# A nanobody on the helical face of a Frankia CATRA-associated protein

The surface this nanobody covers is mostly helical, with small and hydrophobic side chains bordered by charged ones. It belongs to a CATRA-Associated Small Protein domain-containing protein from Frankia. All structures and binding outcomes here are computed, not measured.

Target sequence: MHFGGGMIDEQIREEALDVLHSALDWETTPGIWSRVSRTLQSLQLAVDAEDSGAVKELTRVLEDLRLDSGRGNDAGKDSGTKATGVVRERLTDTIHKLGK

Starting nanobody: DVQLQASGGGSVQAGGSLRLSCVASQNIYKFSFLGWYRQVPGSQRERVALIYKQFLYYAGSVEGRFTISRDNAKNSIYLQMNNLKPEDSAVYYCRATSDTAYWGQGTQVTVSS

Predicted structure:
């Protein structure tokens, strides 16, 4: 079975994959993971639509969420955790969707 | 050619509210991204809030206090800013993106303690 070629710009795709692979190792709070999960949902829609501009913008949103992870009061009591459950599944699904 | 006109800025005391408006010269349905950014002199423009299809994004520093919305009949995008803090002081820009990005003129927001 073959998927048709994507119309996503190669450099934008590579940058998105770099951030997504990095996100597998992020350790952050449940609040941040919830925001990451919502952003991944939007990113999957942008990938399905072959919208390079949206993929680029949503990748930058993910990077901003990484930067925010050190500021919340939630981070002050607990060390963060890696993504688990649905969030980790969305990360891996999004990586596979872009990798193909 | 698409033009965006931002307005609604002003001076307000901490804890106050402001509503920014951005009117587009074309139907805003044509844009995939609608959003608000802000900039303090000497810093890069910061992403504040975005609409992409049915999904909304807010910067962590404003979540729970700011609300982005749109009114398609008026070709307008809004930013409701509640519980304003001095660190919210900036020039605010609206942005609409399709195959290219269009920026509004800035509107100054100043929050004093």
């Amino acid at each position: 079975m073959h998927f048709g070629g994507g119309m996503i710009d190669e450099q934008i795709r590579e940058e998105a994959l770099d951030v997504l692979h990095s996100a597998l190792d992020w350790e952050t709070t449940p609040g941040i993971w919830s925001r990451v999960s919502r952003t991944l949902q939007s990113l999957q829609l942008a990938v399905d639509a072959e919208d390079s501009g949206a993929v680029k913008e949503l990748t930058r949103v993910l990077e901003d969420l990484r930067l925010d992870s050190g500021r919340g009061n939630d981070a002050g009591k607990d060390s963060g955790t890696k993504a688990t459950g649905v969030v980790r599944e969305r990360l891996t699904d999004t990586i596979h969707k872009l990798g193909k | 050619d698409v033009q965006l006109q931002a307005s609604g800025g002003g001076s307000v005391q901490a804890g106050g509210s402001l509503r920014l408006s951005c009117v587009a010269s074309q139907n805003i349905y044509k844009f995939s991204f609608l959003g608000w950014y802000r900039q303090v002199p000497g810093s890069q423009r910061e992403r504040v809030a975005l609409i992409y299809k049915q999904f909304l994004y807010y910067a962590g520093s404003v979540e729970g206090r700011f609300t982005i919305s749109r009114d398609n009949a008026k070709n307008s995008i809004y930013l409701q800013m509640n519980n304003l803090k001095p660190e919210d002081s900036a020039v605010y820009y609206c942005r609409a993106t399709s195959d290219t990005a269009y920026w509004g003129q800035g509107t100054q927001v100043t929050v004093s303690s």

Numbering is sequential along each chain, with no antibody scheme. Every swap is in the binder, and each design is compared with the incumbent, the best so far.

## The CDR loops against the helices

Taken as a set, S32L+L50E+R95Y is predicted to disfavor binding. Binder S32 and L50 start out grazing target D51 and V61, while R95 forms a salt bridge with target E57. The variant has no reliable pose. Losing that bridge and adding an acid nearby could both contribute.

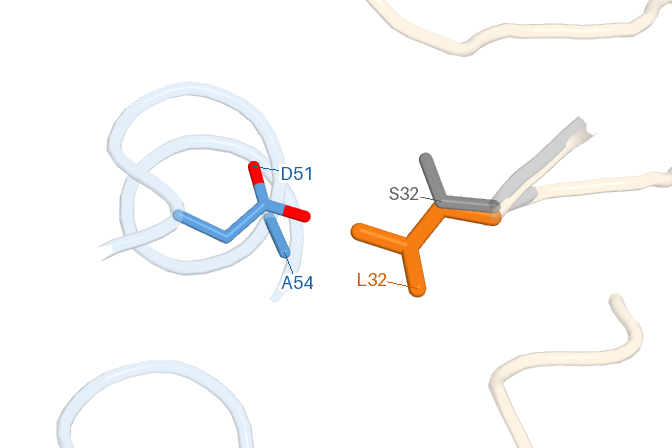
S32L near target D51 and A54, laid onto the earlier pose, with the old side chain gray, the new one orange and target residues blue. Throughout, dashed lines are the polar contacts of just the one model drawn; the description keeps to bonds found in a majority of the models.

Predicted affinity following Y52T+Y57M decreases. In the incumbent, Y52 rests on target S42, A46, A54 and L58, and Y57 on target V61. Without these rings no dependable pose emerges, perhaps because too little packing remains.

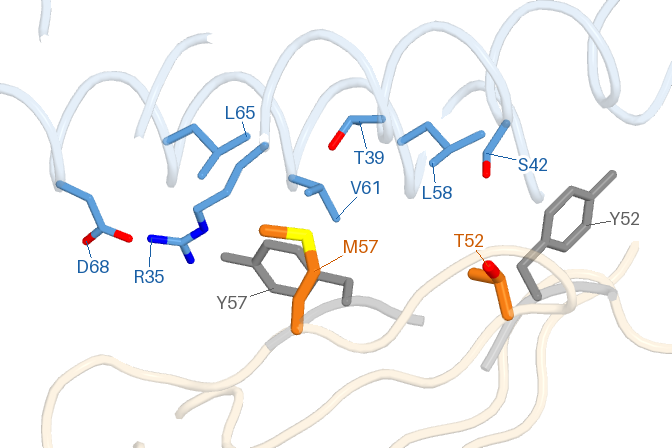
Y57M and Y52T with target S42, L58 and V61.

Where F33P+L50K+Y57D is made, modelled affinity slips. Binder F33, which packs against target A54, E57 and L58, becomes proline, and both side chains near target V61 become charged. Charge plausibly suits that hydrophobic spot poorly, but the pose is too uncertain to tell.

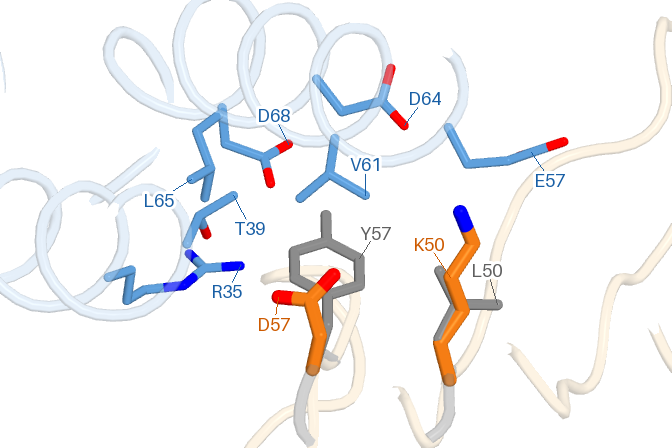
Y57D and L50K, laid onto the earlier pose, near target E57, V61 and D64.

## CDR1 and its neighbors

The F33I variant is predicted to bind far more strongly and becomes the incumbent. Isoleucine keeps the contacts with target A54 and E57 but gives up L58. In this model, binder S32 hydrogen-bonds to target D51 and F55 covers more surface, so the smaller side chain may let the loops settle better.

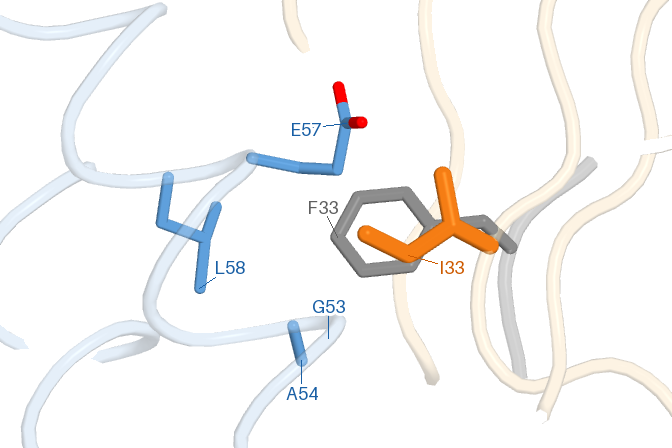
F33I with target G53, A54, E57 and L58.

Taken on its own, S32A is predicted to disfavor binding heavily. Alanine lacks the hydroxyl that bonds to target D51, and the complex can no longer be placed with confidence. That small polar contact appears to help position the binder.

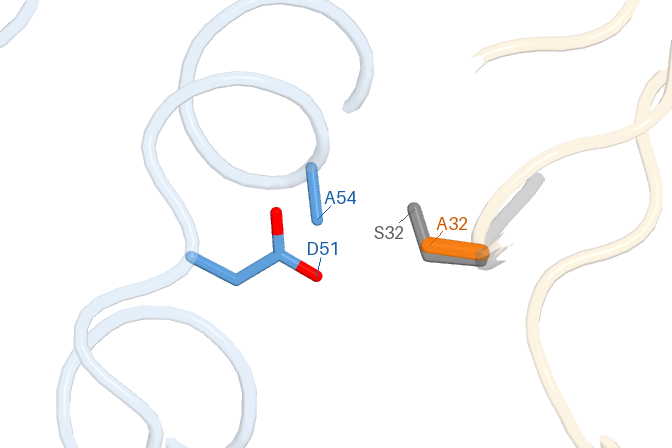
S32A beside target D51 and A54.

Computed affinity following S32A+Y52E+Y57F drops sharply, again without a trustworthy pose. Besides removing the serine hydroxyl, this puts an acid where Y52 meets a largely nonpolar patch and trims the tyrosine lying on target V61 and L65. Since S32A alone is so costly, the other swaps cannot be judged.

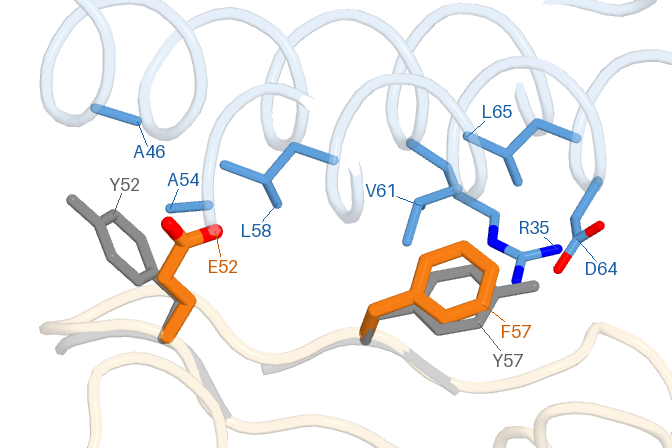
Y52E and Y57F, laid onto the earlier pose, with target A46, L58, V61 and L65.

## CDR2 across the helical face

Where F55I+Y57F is made, predicted affinity falls steeply and no clear pose is found. The incumbent's F55 spans target R38, T39, S42 and L58, which a branched isoleucine may cover poorly. The lost hydroxyl at binder position 57 could also matter.

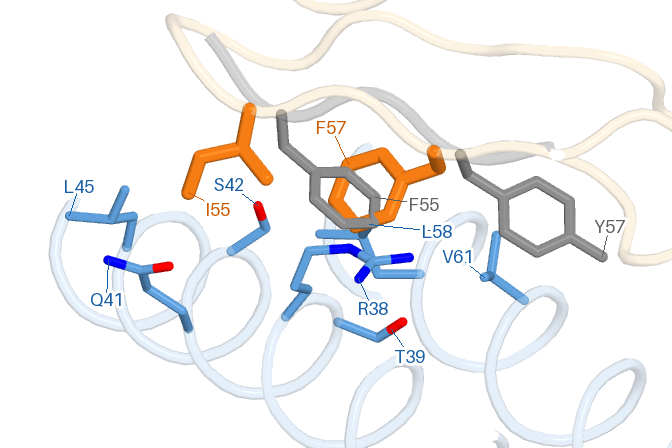
Y57F and F55I with target R38, S42, L58 and V61.

The L50I+F55W variant is modelled as a weaker binder than the incumbent. I50 only brushes target E57 and V61. Tryptophan keeps target T39, S42 and L58 but trades R38 for V61, suggesting that the larger ring sits differently without fitting better.

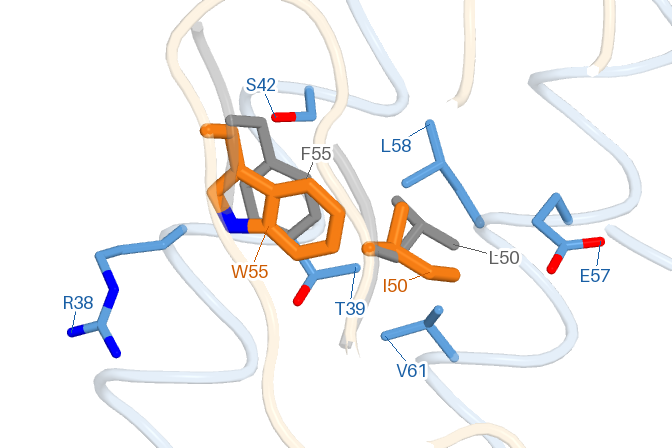
F55W and L50I with target R38, S42, E57 and V61.

Taken together, L50I+Y57L is predicted to favor binding, and both swaps carry forward. I50 remains marginal, while binder residue 57 leaves target V61 and L65 for R38. Binder R47 now packs on target V61, Y52 and K53 reach target L45, and F55 releases target T39 and L58. The gain may come from this broader repacking, and neither swap is isolated.

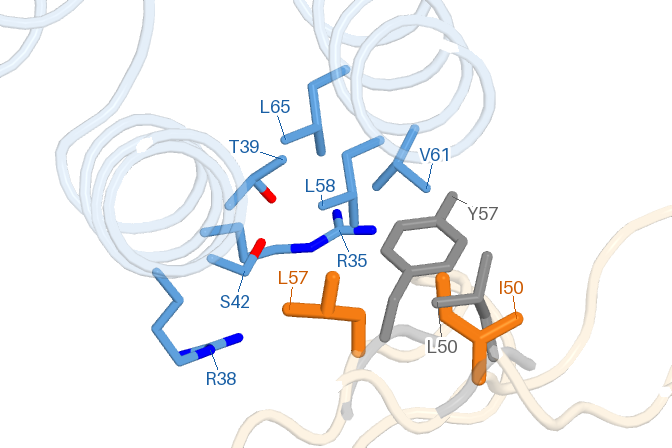
Y57L and L50I with target R38, L58, V61 and L65.

Predicted affinity following Y52H is maintained, so the incumbent stays. Histidine hydrogen-bonds to the side chain and backbone of target S42 and keeps L45, A46 and L58, but loses A54. The new polar contacts seem to offset the reduced packing.

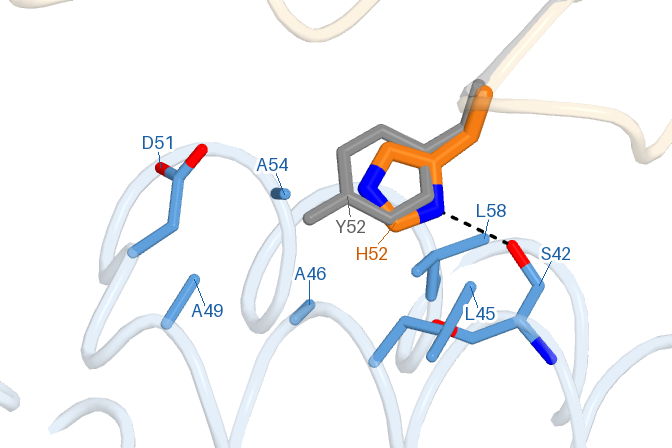
Y52H with target S42, L45, A46, A54 and L58.

Where Y52H+L56Q+T97L is made, modelled affinity climbs, giving a new incumbent. H52 bonds to target S42 as before. Binder residue 56, previously without a stable contact, bonds through its backbone to target R38, and L57 adds target T39. L97 packs on target G53, whereas threonine only skimmed E57. Because Y52H alone is neutral, the gain probably needs at least one of the other swaps.

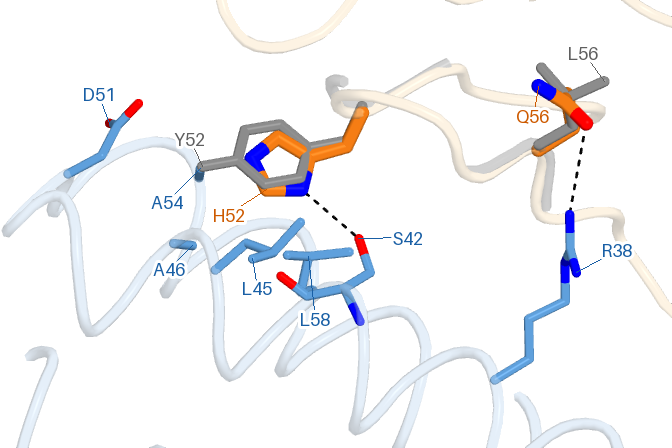
Y52H and L56Q with target R38, S42, L45 and A46.

## The rim around target D51 and G53

The S32N+R95Y+L97H variant is expected to bind more weakly than the incumbent. N32 still hydrogen-bonds to target D51, and H97 still lies on target G53. Y95, however, replaces the salt bridge to target E57 with a neutral hydrogen bond, a plausible but unisolated cause of the loss.

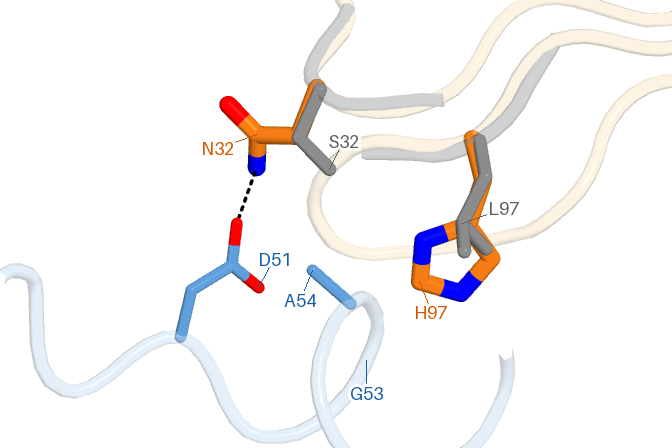
S32N and L97H with target D51, G53 and A54.

Taken on its own, S32R is predicted to disfavor binding. Arginine forms a salt bridge with target D51 and packs on G53 and A54. Yet binder Y37 and R47 lose their polar links to target E57, and H52 leaves target L45. The long side chain seems to gain locally while displacing its neighbors.

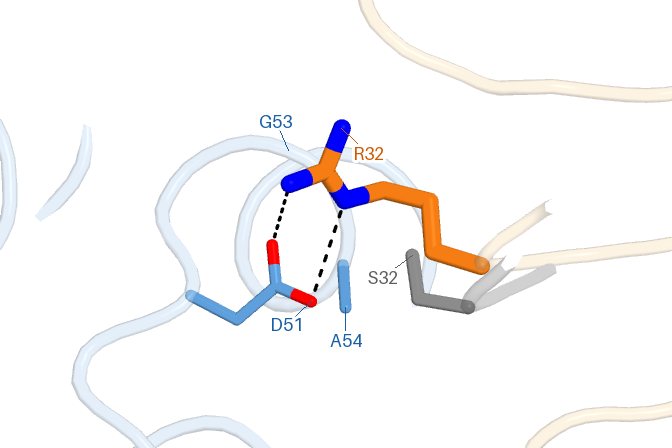
S32R with target D51, G53 and A54.

Computed affinity following S32V+Y58I decreases greatly. Valine packs on target G53 and A54 but cannot hydrogen-bond to D51, and binder residue 58 loses its backbone bond to target R35. H52 also switches from target S42 to D51, so the interface appears to shift as contacts at both ends go.

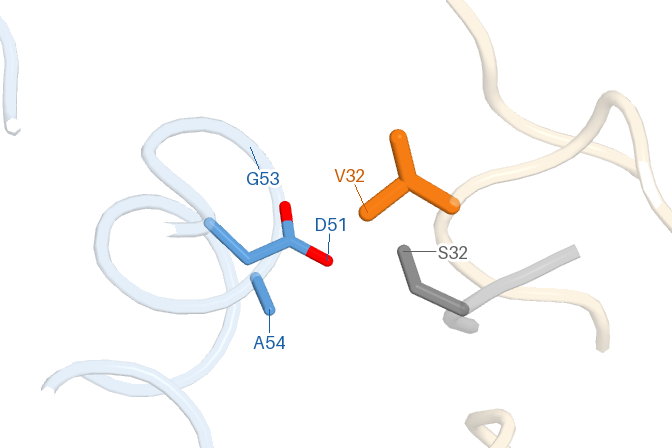
S32V beside target D51, G53 and A54.

## The patch around target S42

Where H52F+Q54D+L57Y is made, predicted affinity slips. F52 packs on target S42 but cannot hydrogen-bond to it, and D54 loses glutamine's faint touch on target L45. Y57 moves from target R38 and T39 back to V61 and L65, while F55 exchanges target Q41 and L45 for T39 and L58. This resembles the earlier, less favored arrangement.

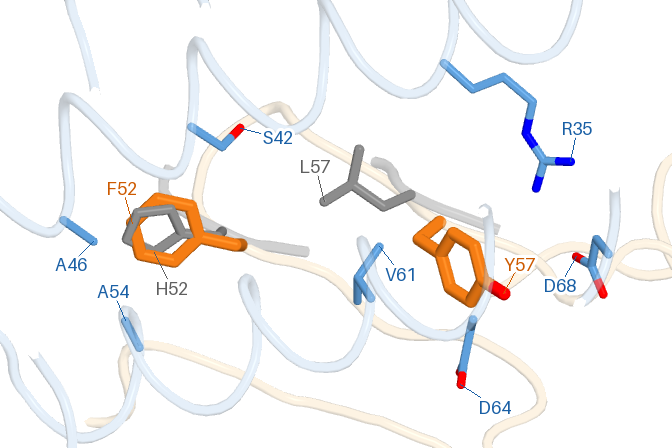
H52F and L57Y with target S42, A54 and V61.

The F55P variant is predicted to be a far weaker binder than the incumbent. Phenylalanine lies across target R38, Q41, S42 and L45, whereas proline hardly reaches the first three, and H52 loses target L58. Lost coverage is the likely cause, possibly compounded by proline's backbone constraint.

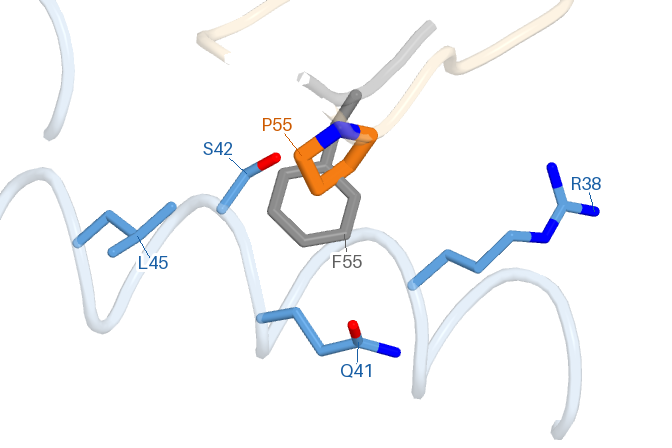
F55P with target R38, Q41, S42 and L45.

Taken as a set, K53L+F55H+L57Y is predicted to disfavor binding strongly. L53 keeps lysine's contact with target L45. H55 and Y57 both hydrogen-bond to target S42, and Y57 also bonds to the backbone of target R38 and packs broadly. But the F55 packing disappears, along with H52's bonds to S42. The new contacts apparently fail to replace the old.

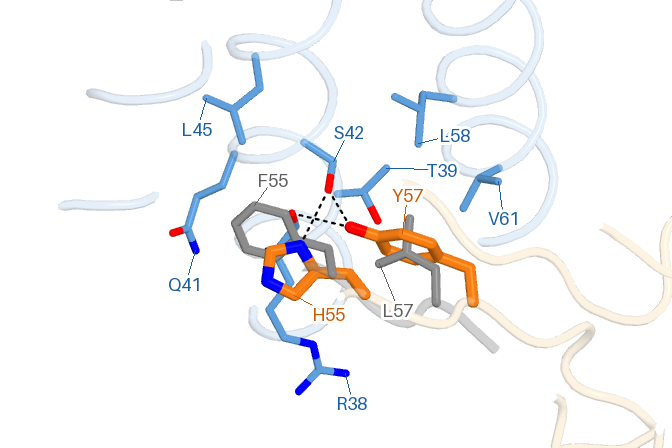
L57Y and F55H with target R38, Q41, S42 and L45.

## The whole interface

The best design combines F33I+L50I+Y52H+L56Q+Y57L+T97L. Its interface is modelled with confidence, and it is predicted to bind far better than the starting nanobody.

Final nanobody: DVQLQASGGGSVQAGGSLRLSCVASQNIYKFSILGWYRQVPGSQRERVAIIHKQFQLYAGSVEGRFTISRDNAKNSIYLQMNNLKPEDSAVYYCRALSDTAYWGQGTQVTVSS

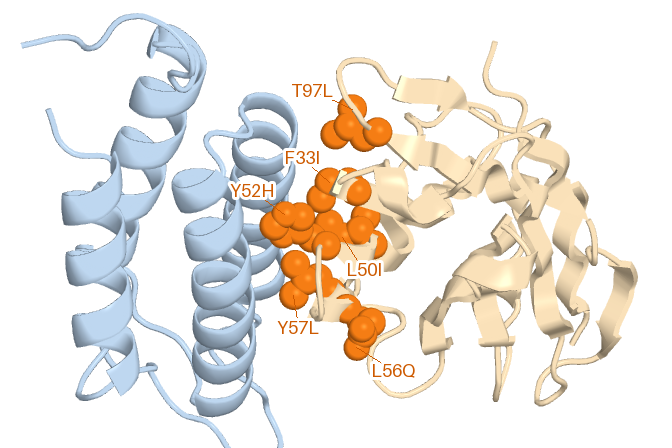
The final complex, with the target pale blue, the binder pale orange and side chains that differ from the start as orange spheres.

At the rim, the predictions favor a small hydrogen-bonding serine at binder position 32 for target D51, and isoleucine over phenylalanine at 33, against target A54. Across the middle, they favor phenylalanine at 55, covering target R38, Q41, S42 and L45, and a ring at 52, where histidine and tyrosine perform alike when compared directly. I50, Q56, L57 and L97 belong to favored combinations, though none is tested alone.

The favored model also matches the charged border: binder R47 and R95 pair with target E57, R47 also with target D64, and binder E63 with target R35. Backbone bonds from binder Q56 and Y58 hold target R38 and R35.

The predictions argue against removing or enlarging the side chain of S32 and against losing the phenyl ring at 55. More tentatively, they disfavor giving up R95 or placing charges at binder positions 50, 52 and 57. A new salt bridge or hydrogen bond is not enough here if it displaces the contacts around it.